The target is the (S)-ureidoglycine aminohydrolase cupin domain-containing protein from Achromobacter: MPDNNARLIRFNGGPMVDPVPGKPKQPLTGDASFLSVKAFDHQKARAGVWESTAGTFQANNAGYIEFGYIVEGACRLVDPDGTVHALEVGDAFVMPEGYSGRWEVDQAVKKIYFISVTQ

The starting binder is an antibody Fv: VH: EVQLVESGGGVVQPGRSLRLSCAASGFTFSNNNMHWVRQAPGKGPEWVAVISYDGDTEHSADSVKGRFTISRDNSFNTLYLQMNSLGPEDTAVYYCARLPITGFPFVRVSGDSFWGQGTLVTVSS VL: QSVLTQPPSVSGAPGQRVTISCTGSSSLMGKGLGIHWYQQLPGRAPKLLIFDDNKRPSGVPDRFSGSKSGTSASLAITGLQTEDEAYYYCQSYDLGDLVFVFGGGTKVTVL

The predicted pose of the binder on its target:
């Protein structure tokens, strides 16, 4: 259904909410820390920018699907079967609902993301 | 004009509780992480706690963890600090503040800092 | 615990330049973590002078400037004036410990 009141939201286009510091819920090694900004926050979807310092931590995408695009730094995502995916600036990826691989960040990484909430 | 007005300070006995409030105006309160910062007599500022713009995430200094709780009400543009189990080491002027945080290249974040005038808390027997 | 270290005092004559150092761990001083500077006049709340190492808020005179190199940051006041006599604090965010840290402060005395 069209909504004639809907407007384009640009990440750099207006007053932004402050970045929120955080930690992985399931850290593994290295004491990673997060900074994130929600540029769009809706009951069914979120979008923004996320940063992690060095460390390894578990991904657990229960209840959502995530698109990510690396804009700075590098990382690896390691699937549960041990397959390693090296990601660097310009790489796009999807973590499907329930993805339970791990993040490995050697120095730092920044991504833009879009999350679709499934439940 | 930006204003942050703290209230609720006073003299209390050790072991007691106190609740501070901070009324905000002149900026979009619900876009900003908010802080409590305290300053003991003759000392520099000491960060106490932060709460995210939406109220969902909070962190506090180890010296107050488990005793102090930061909260906010975005409908009334108000920040709170619940202080329990107060001791003499908590004697200070308490400021409601916004502190700068490093921004991301793809989003516009504010480098502004706002401070109230502070409210004095004295813990004395 | 994360600590930012400042000299307890500096002094200068009117018109001179003074600098105030701020040093800390790499977690406080690393790239992407800004150093902020505040002026505090007696009986007043701190006021932001410099943010993100070297950026000046609107209304702050350009005789105040900041820089950062390695694990050291510096606030410079040129053309020192009598109203600059105050305490000055550096501040950073320790992303590793998720804490905000202030330096112990530097008293600037105008001779």
């Amino acid at each position: 259904m069209p909504d004639n009141n809907a407007r384009l939201i640009r990440f750099n286009g207006g007053p932004m909410v402050d970045p929120v510091p955080g930690k992985p819920k399931q850290p593994l090694t290295g004491d990673a820390s997060f900074l994130s900004v929600k540029a769009f926050d809706h009951q069914k979807a979120r979008a923004g920018v996320w940063e992690s310092t060095a460390g390894t931590f578990q991904a657990n995408n229960a209840g959502y699907i995530e698109f990510g695009y690396i804009v700075e730094g590098a990382c690896r995502l390691v699937d549960p079967d041990g397959t390693v995916h090296a990601l660097e600036v310009g790489d796009a990826f999807v973590m499907p609902e329930g993805y339970s691989g791990r993040w490995e960040v050697d120095q730092a990484v920044k991504k833009i993301y879009f999350i679709s909430v499934t439940q | 004009e930006v204003q942050l007005v703290e209230s609720g300070g006073g003299v209390v006995q050790p072991g007691r509780s106190l609740r501070l409030s901070c009324a905000a105006s002149g900026f979009t309160f619900s876009n900003n992480n908010m802080h409590w910062v305290r300053q003991a007599p003759g000392k520099g500022p000491e960060w106490v706690a932060v709460i995210s713009y939406d109220g969902d995430t909070e962190h506090s200094a180890d010296s107050v963890k488990g005793r102090f709780t930061i909260s906010r009400d975005n409908s009334f543009n108000t920040l709170y600090l619940q202080m329990n189990s107060l001791g003499p080491e908590d004697t200070a002027v308490y400021y409601c503040a916004r502190l700068p945080i490093t921004g991301f290249p793809f989003v516009r974040v504010s480098g502004d800092s706002f401070w109230g005038q502070g409210t004095l808390v004295t813990v004395s027997s | 615990q994360s600590v930012l270290t400042q000299p307890p005092s500096v002094s200068g004559a009117p018109g001179q330049r003074v600098t105030i150092s701020c040093t800390g761990s790499s977690s406080l001083m690393g790239k992407g973590l800004g150093i902020h500077w505040y002026q505090q006049l007696p009986g007043r709340a701190p006021k932001l002078l410099i943010f993100d190492d070297n950026k000046r808020p609107s209304g702050v005179p350009d005789r105040f400037s900041g820089s950062k190199s390695g694990t050291s940051a510096s606030l410079a006041i040129t053309g020192l004036q009598t109203e600059d006599e105050a305490y000055y604090y550096c501040q950073s965010y320790d992303l590793g410990d998720l804490v905000f840290v202030f330096g112990g402060g530097t008293k600037v005395t105008v001779l």

The site is a largely looped stretch from target F11 to K23, plus neighboring strands carrying L35, V37 and V49. Binder residues are marked HC (heavy chain) or LC (light chain) and numbered sequentially along each chain; unmarked residues are the target's. Every structure and binding change here is computed, with nothing measured. Each design modifies the parent, the best design so far.

## Design 1: HC Y53E + V107W + V109L

HC Y53 rests on V17 and V20, HC V107 on M16 and V37, and HC V109 on P19. Would dropping these changes mean missing a better binder?

Prediction: No, binding declines sharply. The model cannot place the antibody reliably. Charge or extra bulk may disturb these hydrophobic contacts.

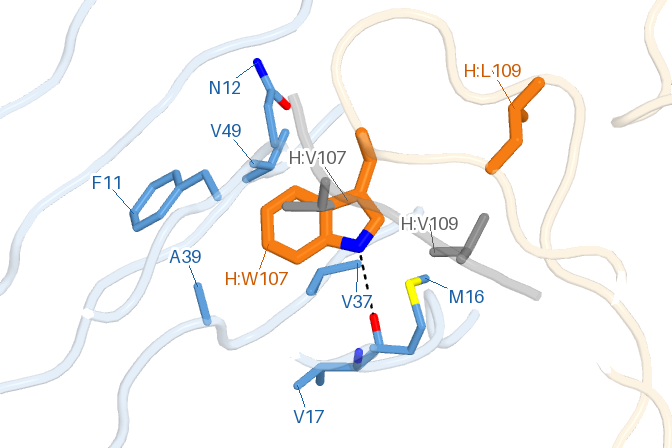
HC V107W + V109L near target M16, V17 and V37, with old side chains gray, new ones orange and target residues blue. These views use one predicted model apiece and draw its polar contacts as dashes; the text follows the consensus of the predictions, so the two can differ.

## Design 2: HC I101L

HC I101, in CDR-H3, lies against P19. If the parent acquires leucine here, which way does binding move?

Prediction: Upward, most likely. Leucine keeps P19 and also reaches L35, perhaps because it branches farther from the backbone. The gain comes despite HC D54 losing its salt bridge to K38. This becomes the parent.

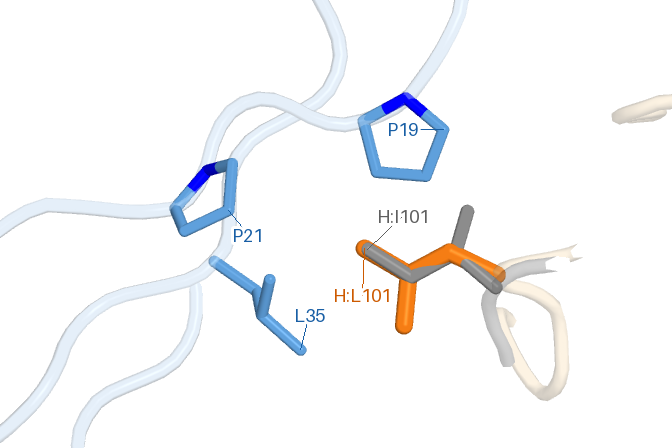
HC I101L with target P19, P21 and L35.

## Design 3: HC S30I + N31G + G103A

HC S30 has no lasting contact, HC N31 touches V17 and hydrogen-bonds backbone to backbone with D18, and HC G103 grazes K110. Tighter, looser or the same?

Prediction: Much looser. Glycine keeps the backbone bond but gives up V17, while the isoleucine and alanine find no stable partner. The lost packing may contribute.

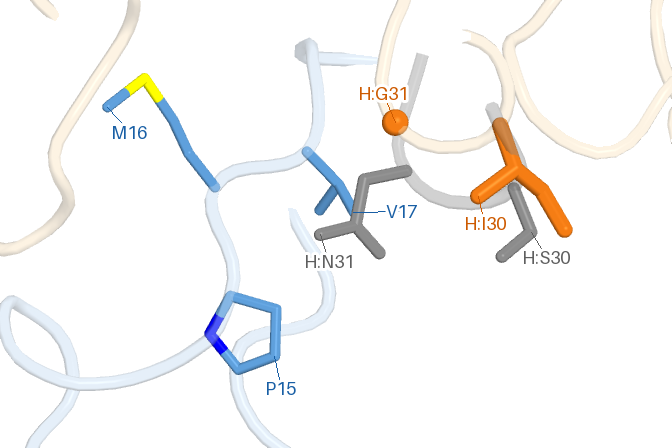
HC N31G + S30I with target P15, M16 and V17.

## Design 4: HC N32S + G103M + R108N

All three old residues make glancing contacts: HC N32 with D18, HC G103 with K110, and HC R108 with F11, N12, G14 and M16. Does this variant weaken or strengthen the association?

Prediction: It strengthens it, and becomes the parent. Methionine spreads across P19, L35, S36, V37, V49 and E51, displacing HC F104 from P19 and L35. Asparagine nestles against N12 through G14, hydrogen-bonds to the G13 backbone, and pairs its own backbone with F11 and M16. Serine still just brushes D18. Both the hydrophobic fit and the new bonds plausibly help, though their shares are unknown.

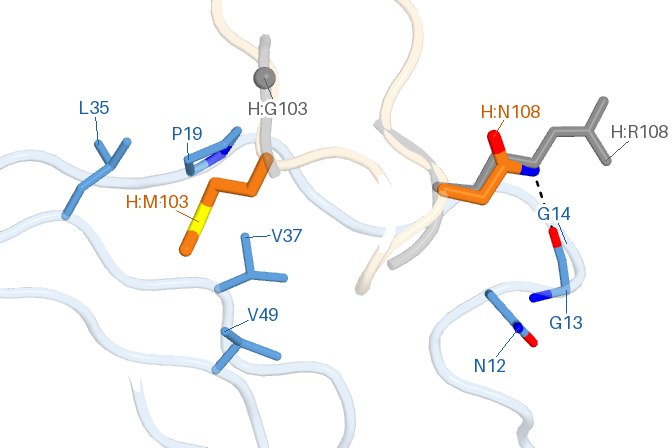
HC R108N + G103M with target N12, G13, L35, V37 and V49.

## Design 5: HC S52T with LC L95D + L98A

HC S52 meets V20, LC L95 touches S33 and bonds to it through the backbone, and LC L98 covers G22 and K23. Is this set worth keeping?

Prediction: No, binding falls steeply, and no dependable complex emerges. Trading the leucines for a charge and a methyl group may strip away useful packing.

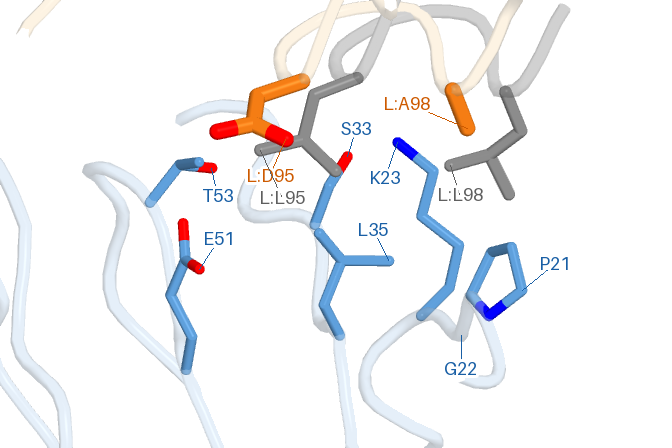
LC L95D + L98A with target G22, K23 and S33.

## Design 6: HC N31D with LC L98Y

HC N31 sits against V17 and the D18 backbone, and LC L98 against G22 and K23. Where would these changes take binding?

Prediction: Far downward. The binding geometry becomes uncertain. Aspartate could be repelled by D18, or tyrosine could be too large for the leucine's place.

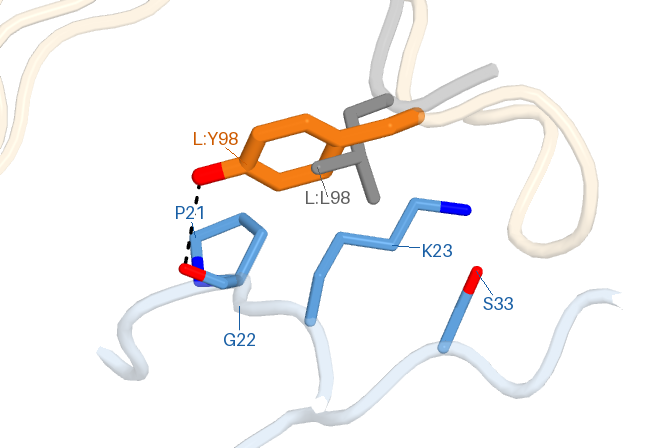
LC L98Y with target P21, G22 and K23.

## Design 7: HC Y53D + R98W

HC Y53 covers V17 and V20, while HC R98 forms a salt bridge with D18. What is the verdict?

Prediction: Much looser, with no trustworthy arrangement of the complex. Tryptophan cannot replace the salt bridge, and aspartate adds negative charge near D18, so either could hurt.

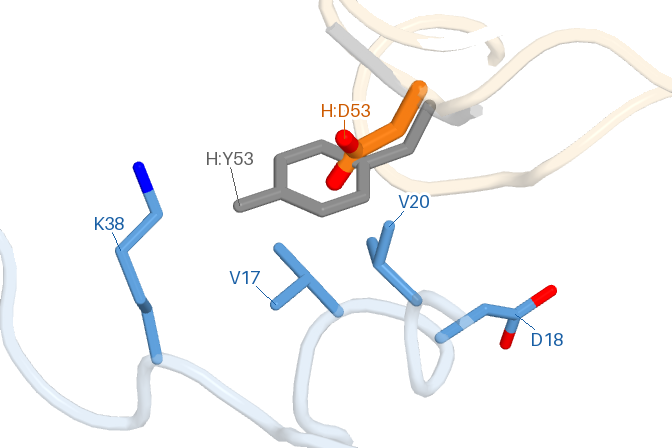
HC Y53D, laid onto the parent's pose, with target V17, D18, V20 and K38.

## Design 8: HC N33W + F106L + N108T

HC N33 hydrogen-bonds with D18 and P19, HC F106 leans on V71, E72 and K110, and HC N108 grips the loop from F11 to M16. Is the association weakened or strengthened?

Prediction: Greatly weakened. The antibody finds no convincing position. Replacing both asparagines probably disrupts closely fitted hydrogen bonds, and leucine offers less surface than phenylalanine.

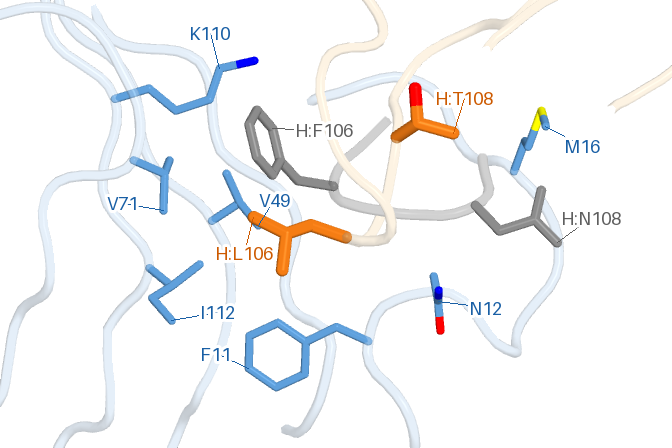
HC F106L + N108T with target F11, N12, M16, V71 and K110.

## Design 9: HC Y53H + F104K

HC Y53 contacts V17 and V20; HC F104 now only skims K110. I'm tempted to drop this pair. Would I miss a better binder?

Prediction: Yes, it binds better and becomes the parent. Histidine keeps V17 but releases V20, and the lysine makes a backbone hydrogen bond to K110. With HC M103 on the hydrophobic patch, the phenylalanine was probably dispensable, though neither change is tried alone.

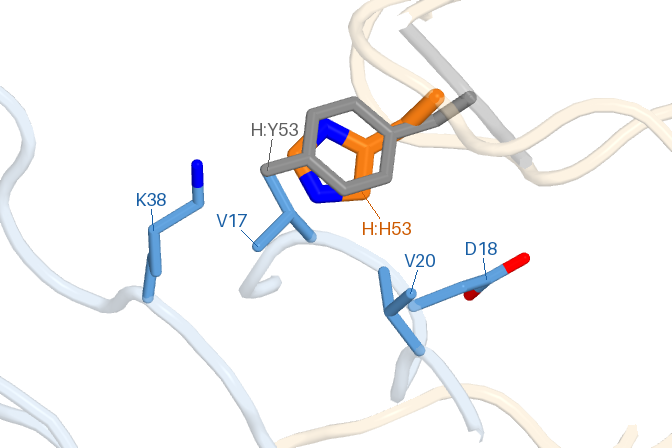
HC Y53H with target V17, D18, V20 and K38.

## Design 10: HC R98G with LC Y93D

HC R98 pairs with the charge of D18, and LC Y93 lies against P21. Which direction does binding move?

Prediction: Steeply downward. Neither replacement holds on to the target, and HC L101 slips off P21 and L35. A new salt bridge from LC D97 to K23 evidently cannot make up for the losses.

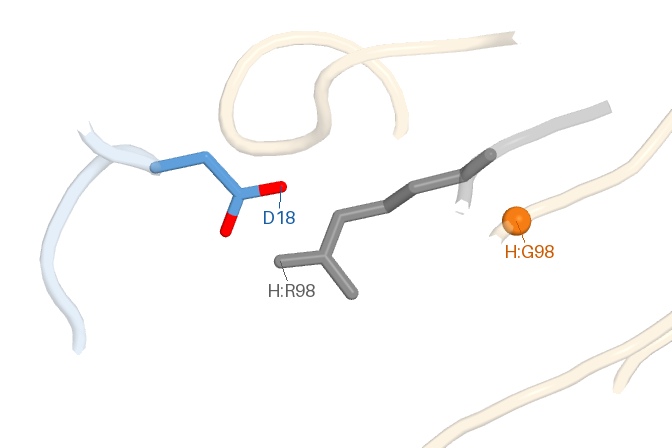
HC R98G with target D18.

## Design 11: HC S32Y + N33W with LC L95T

HC S32 brushes D18, HC N33 bonds with D18 and P19, and LC L95 holds S33. Tighter, looser or unchanged?

Prediction: Far looser, and the model settles on no clear complex. Adjacent large aromatics may crowd the target loop around D18.

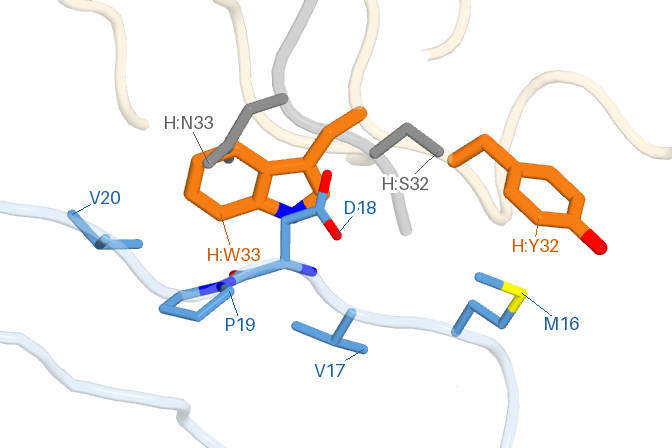
HC N33W + S32Y with target V17, D18, P19 and V20.

## Design 12: HC N33Q + T102Q

HC N33 packs and bonds along D18 and P19, while HC T102 lightly touches P19 and L35. Does the association weaken or strengthen?

Prediction: It weakens considerably. Yet both glutamines preserve the old contacts, so the contacts do not explain the drop.

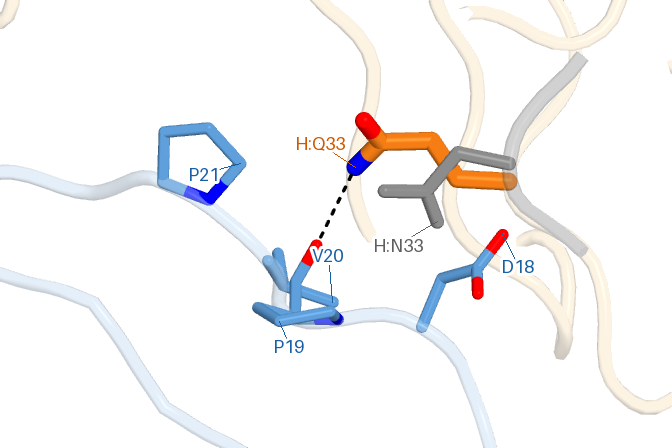
HC N33Q with target D18, P19, V20 and P21.

## Design 13: HC D54N + V109I

HC D54 again forms its salt bridge with K38, close to the like-charged D41, and HC V109 touches P19. Would skipping this pair cost a better binder?

Prediction: No, binding declines. Asparagine loses the bridge and only grazes D41. Isoleucine adds M16, but HC M103 leaves S36 and HC V107 leaves V49. The lost charge pair or the shifted packing could be responsible.

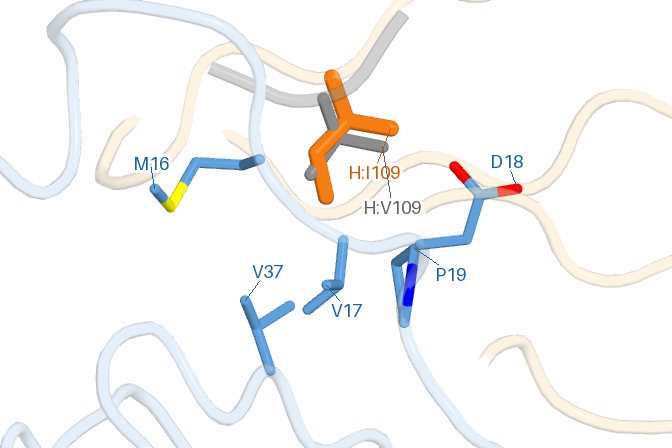
HC V109I with target M16, P19 and V37.

## Design 14: HC S30W + N31M

HC S30 skims V17; HC N31 lies along M16 and V17 and bonds to the D18 backbone. Which way does binding go?

Prediction: Probably nowhere, so the parent stays. Methionine keeps those contacts and adds P15, while tryptophan remains at the fringe of V17. This edge seems to tolerate bulk without rewarding it.

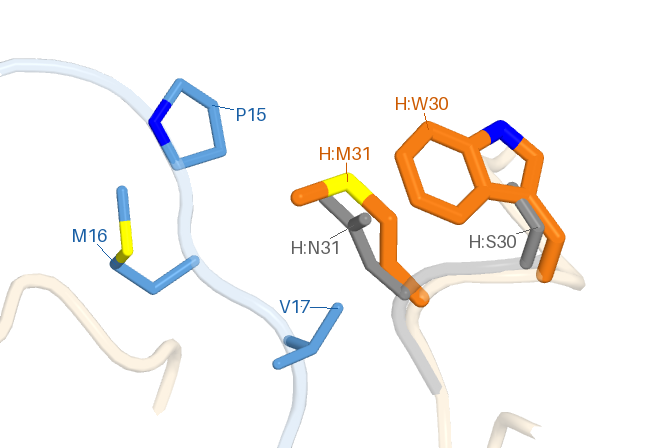
HC N31M + S30W with target P15, M16 and V17.

## Design 15: HC N33D + T102S with LC L33F

HC N33 bonds with D18 and P19, HC T102 brushes P19 and L35, and LC L33 has no regular target contact. What is the verdict?

Prediction: Much looser, with the antibody's placement left unresolved. Aspartate would face the negative D18 and lacks asparagine's side-chain donor for the P19 backbone, a plausible cause.

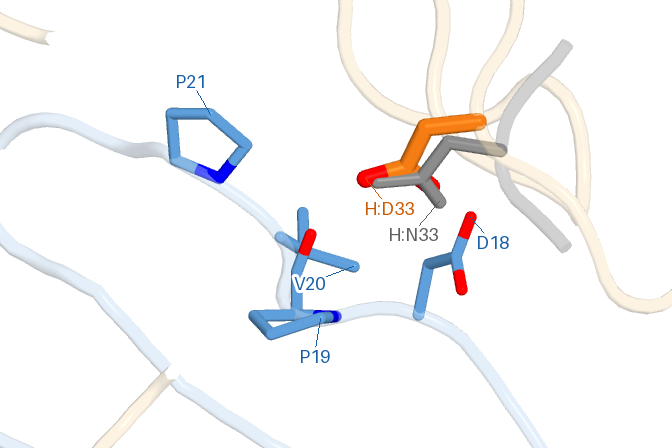
HC N33D with target D18, P19, V20 and P21.

## Design 16: HC P105G with LC P57A

HC P105 grazes E72 and K110, while LC P57 makes no sustained contact. Does replacing these prolines weaken or strengthen the association?

Prediction: It strengthens it, giving a new parent. Neither replacement engages the target; HC V107 gains M16 and HC T57 loses V20. Glycine might let CDR-H3 settle more comfortably, but the contacts offer little explanation.

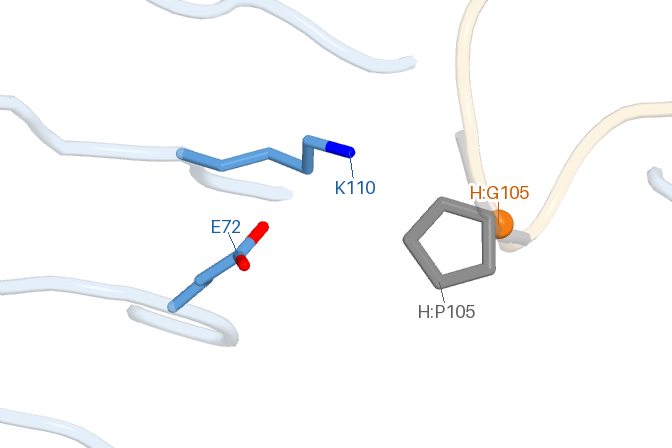
HC P105G with target E72 and K110.

## Design 17: HC L101F with LC L98V

HC L101 sits against P21 and L35, and LC L98 against K23. Would leaving this pair out mean missing a better binder?

Prediction: No, binding declines. Phenylalanine adds P19 and valine shifts to P21, but LC Y93 loses P21 and LC L95 loses its backbone bond to S33. The new packing may come at the light chain's expense.

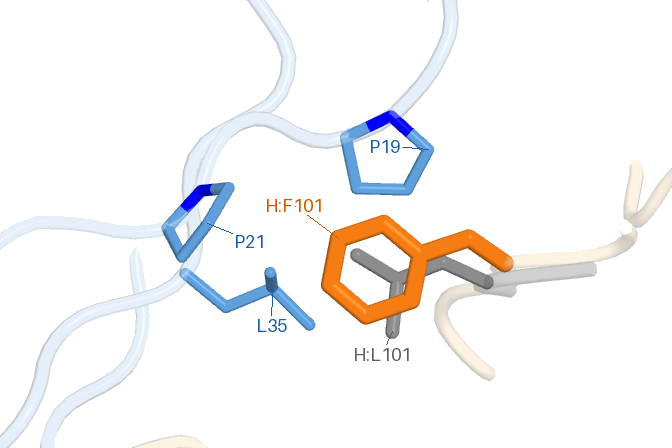
HC L101F with target P19, P21 and L35.

## What this target wants

The best design overall is design 16, predicted to bind far better than the start, with a confidently modelled interface. It carries HC N32S + Y53H + I101L + G103M + F104K + P105G + R108N and LC P57A: VH: EVQLVESGGGVVQPGRSLRLSCAASGFTFSNSNMHWVRQAPGKGPEWVAVISHDGDTEHSADSVKGRFTISRDNSFNTLYLQMNSLGPEDTAVYYCARLPLTMKGFVNVSGDSFWGQGTLVTVSS VL: QSVLTQPPSVSGAPGQRVTISCTGSSSLMGKGLGIHWYQQLPGRAPKLLIFDDNKRASGVPDRFSGSKSGTSASLAITGLQTEDEAYYYCQSYDLGDLVFVFGGGTKVTVL

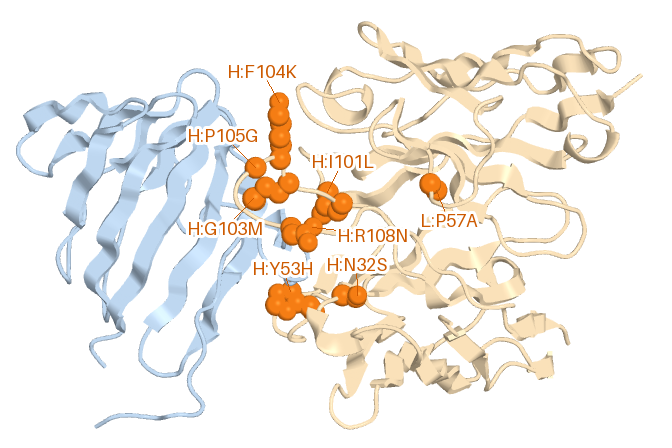
The final complex, with the target pale blue, the binder pale orange and side chains that differ from the start as orange spheres.

The predictions favor a CDR-H3 that covers the hydrophobic strands: HC L101 on P21 and L35, HC M103 across L35, V37 and V49, HC V107 on M16, V37 and V49, and HC F106 on V71 and I112. HC K104 and G105 fit between them, where the original rings appear unnecessary.

Along the target loop, they favor compact hydrogen-bonding side chains and complementary charge: HC N108 between F11 and M16, HC N33 at D18 and P19, HC R98 paired with D18, and HC D54 with K38. HC H53 covers V17, while LC Y93, L95 and L98 hold P21, S33 and K23.

The models argue against acidic residues near D18, replacing HC N33, breaking those salt bridges, and disturbing the CDR-L3 contacts. Only HC I101L was tried alone, so the other preferences are inferred from combined changes.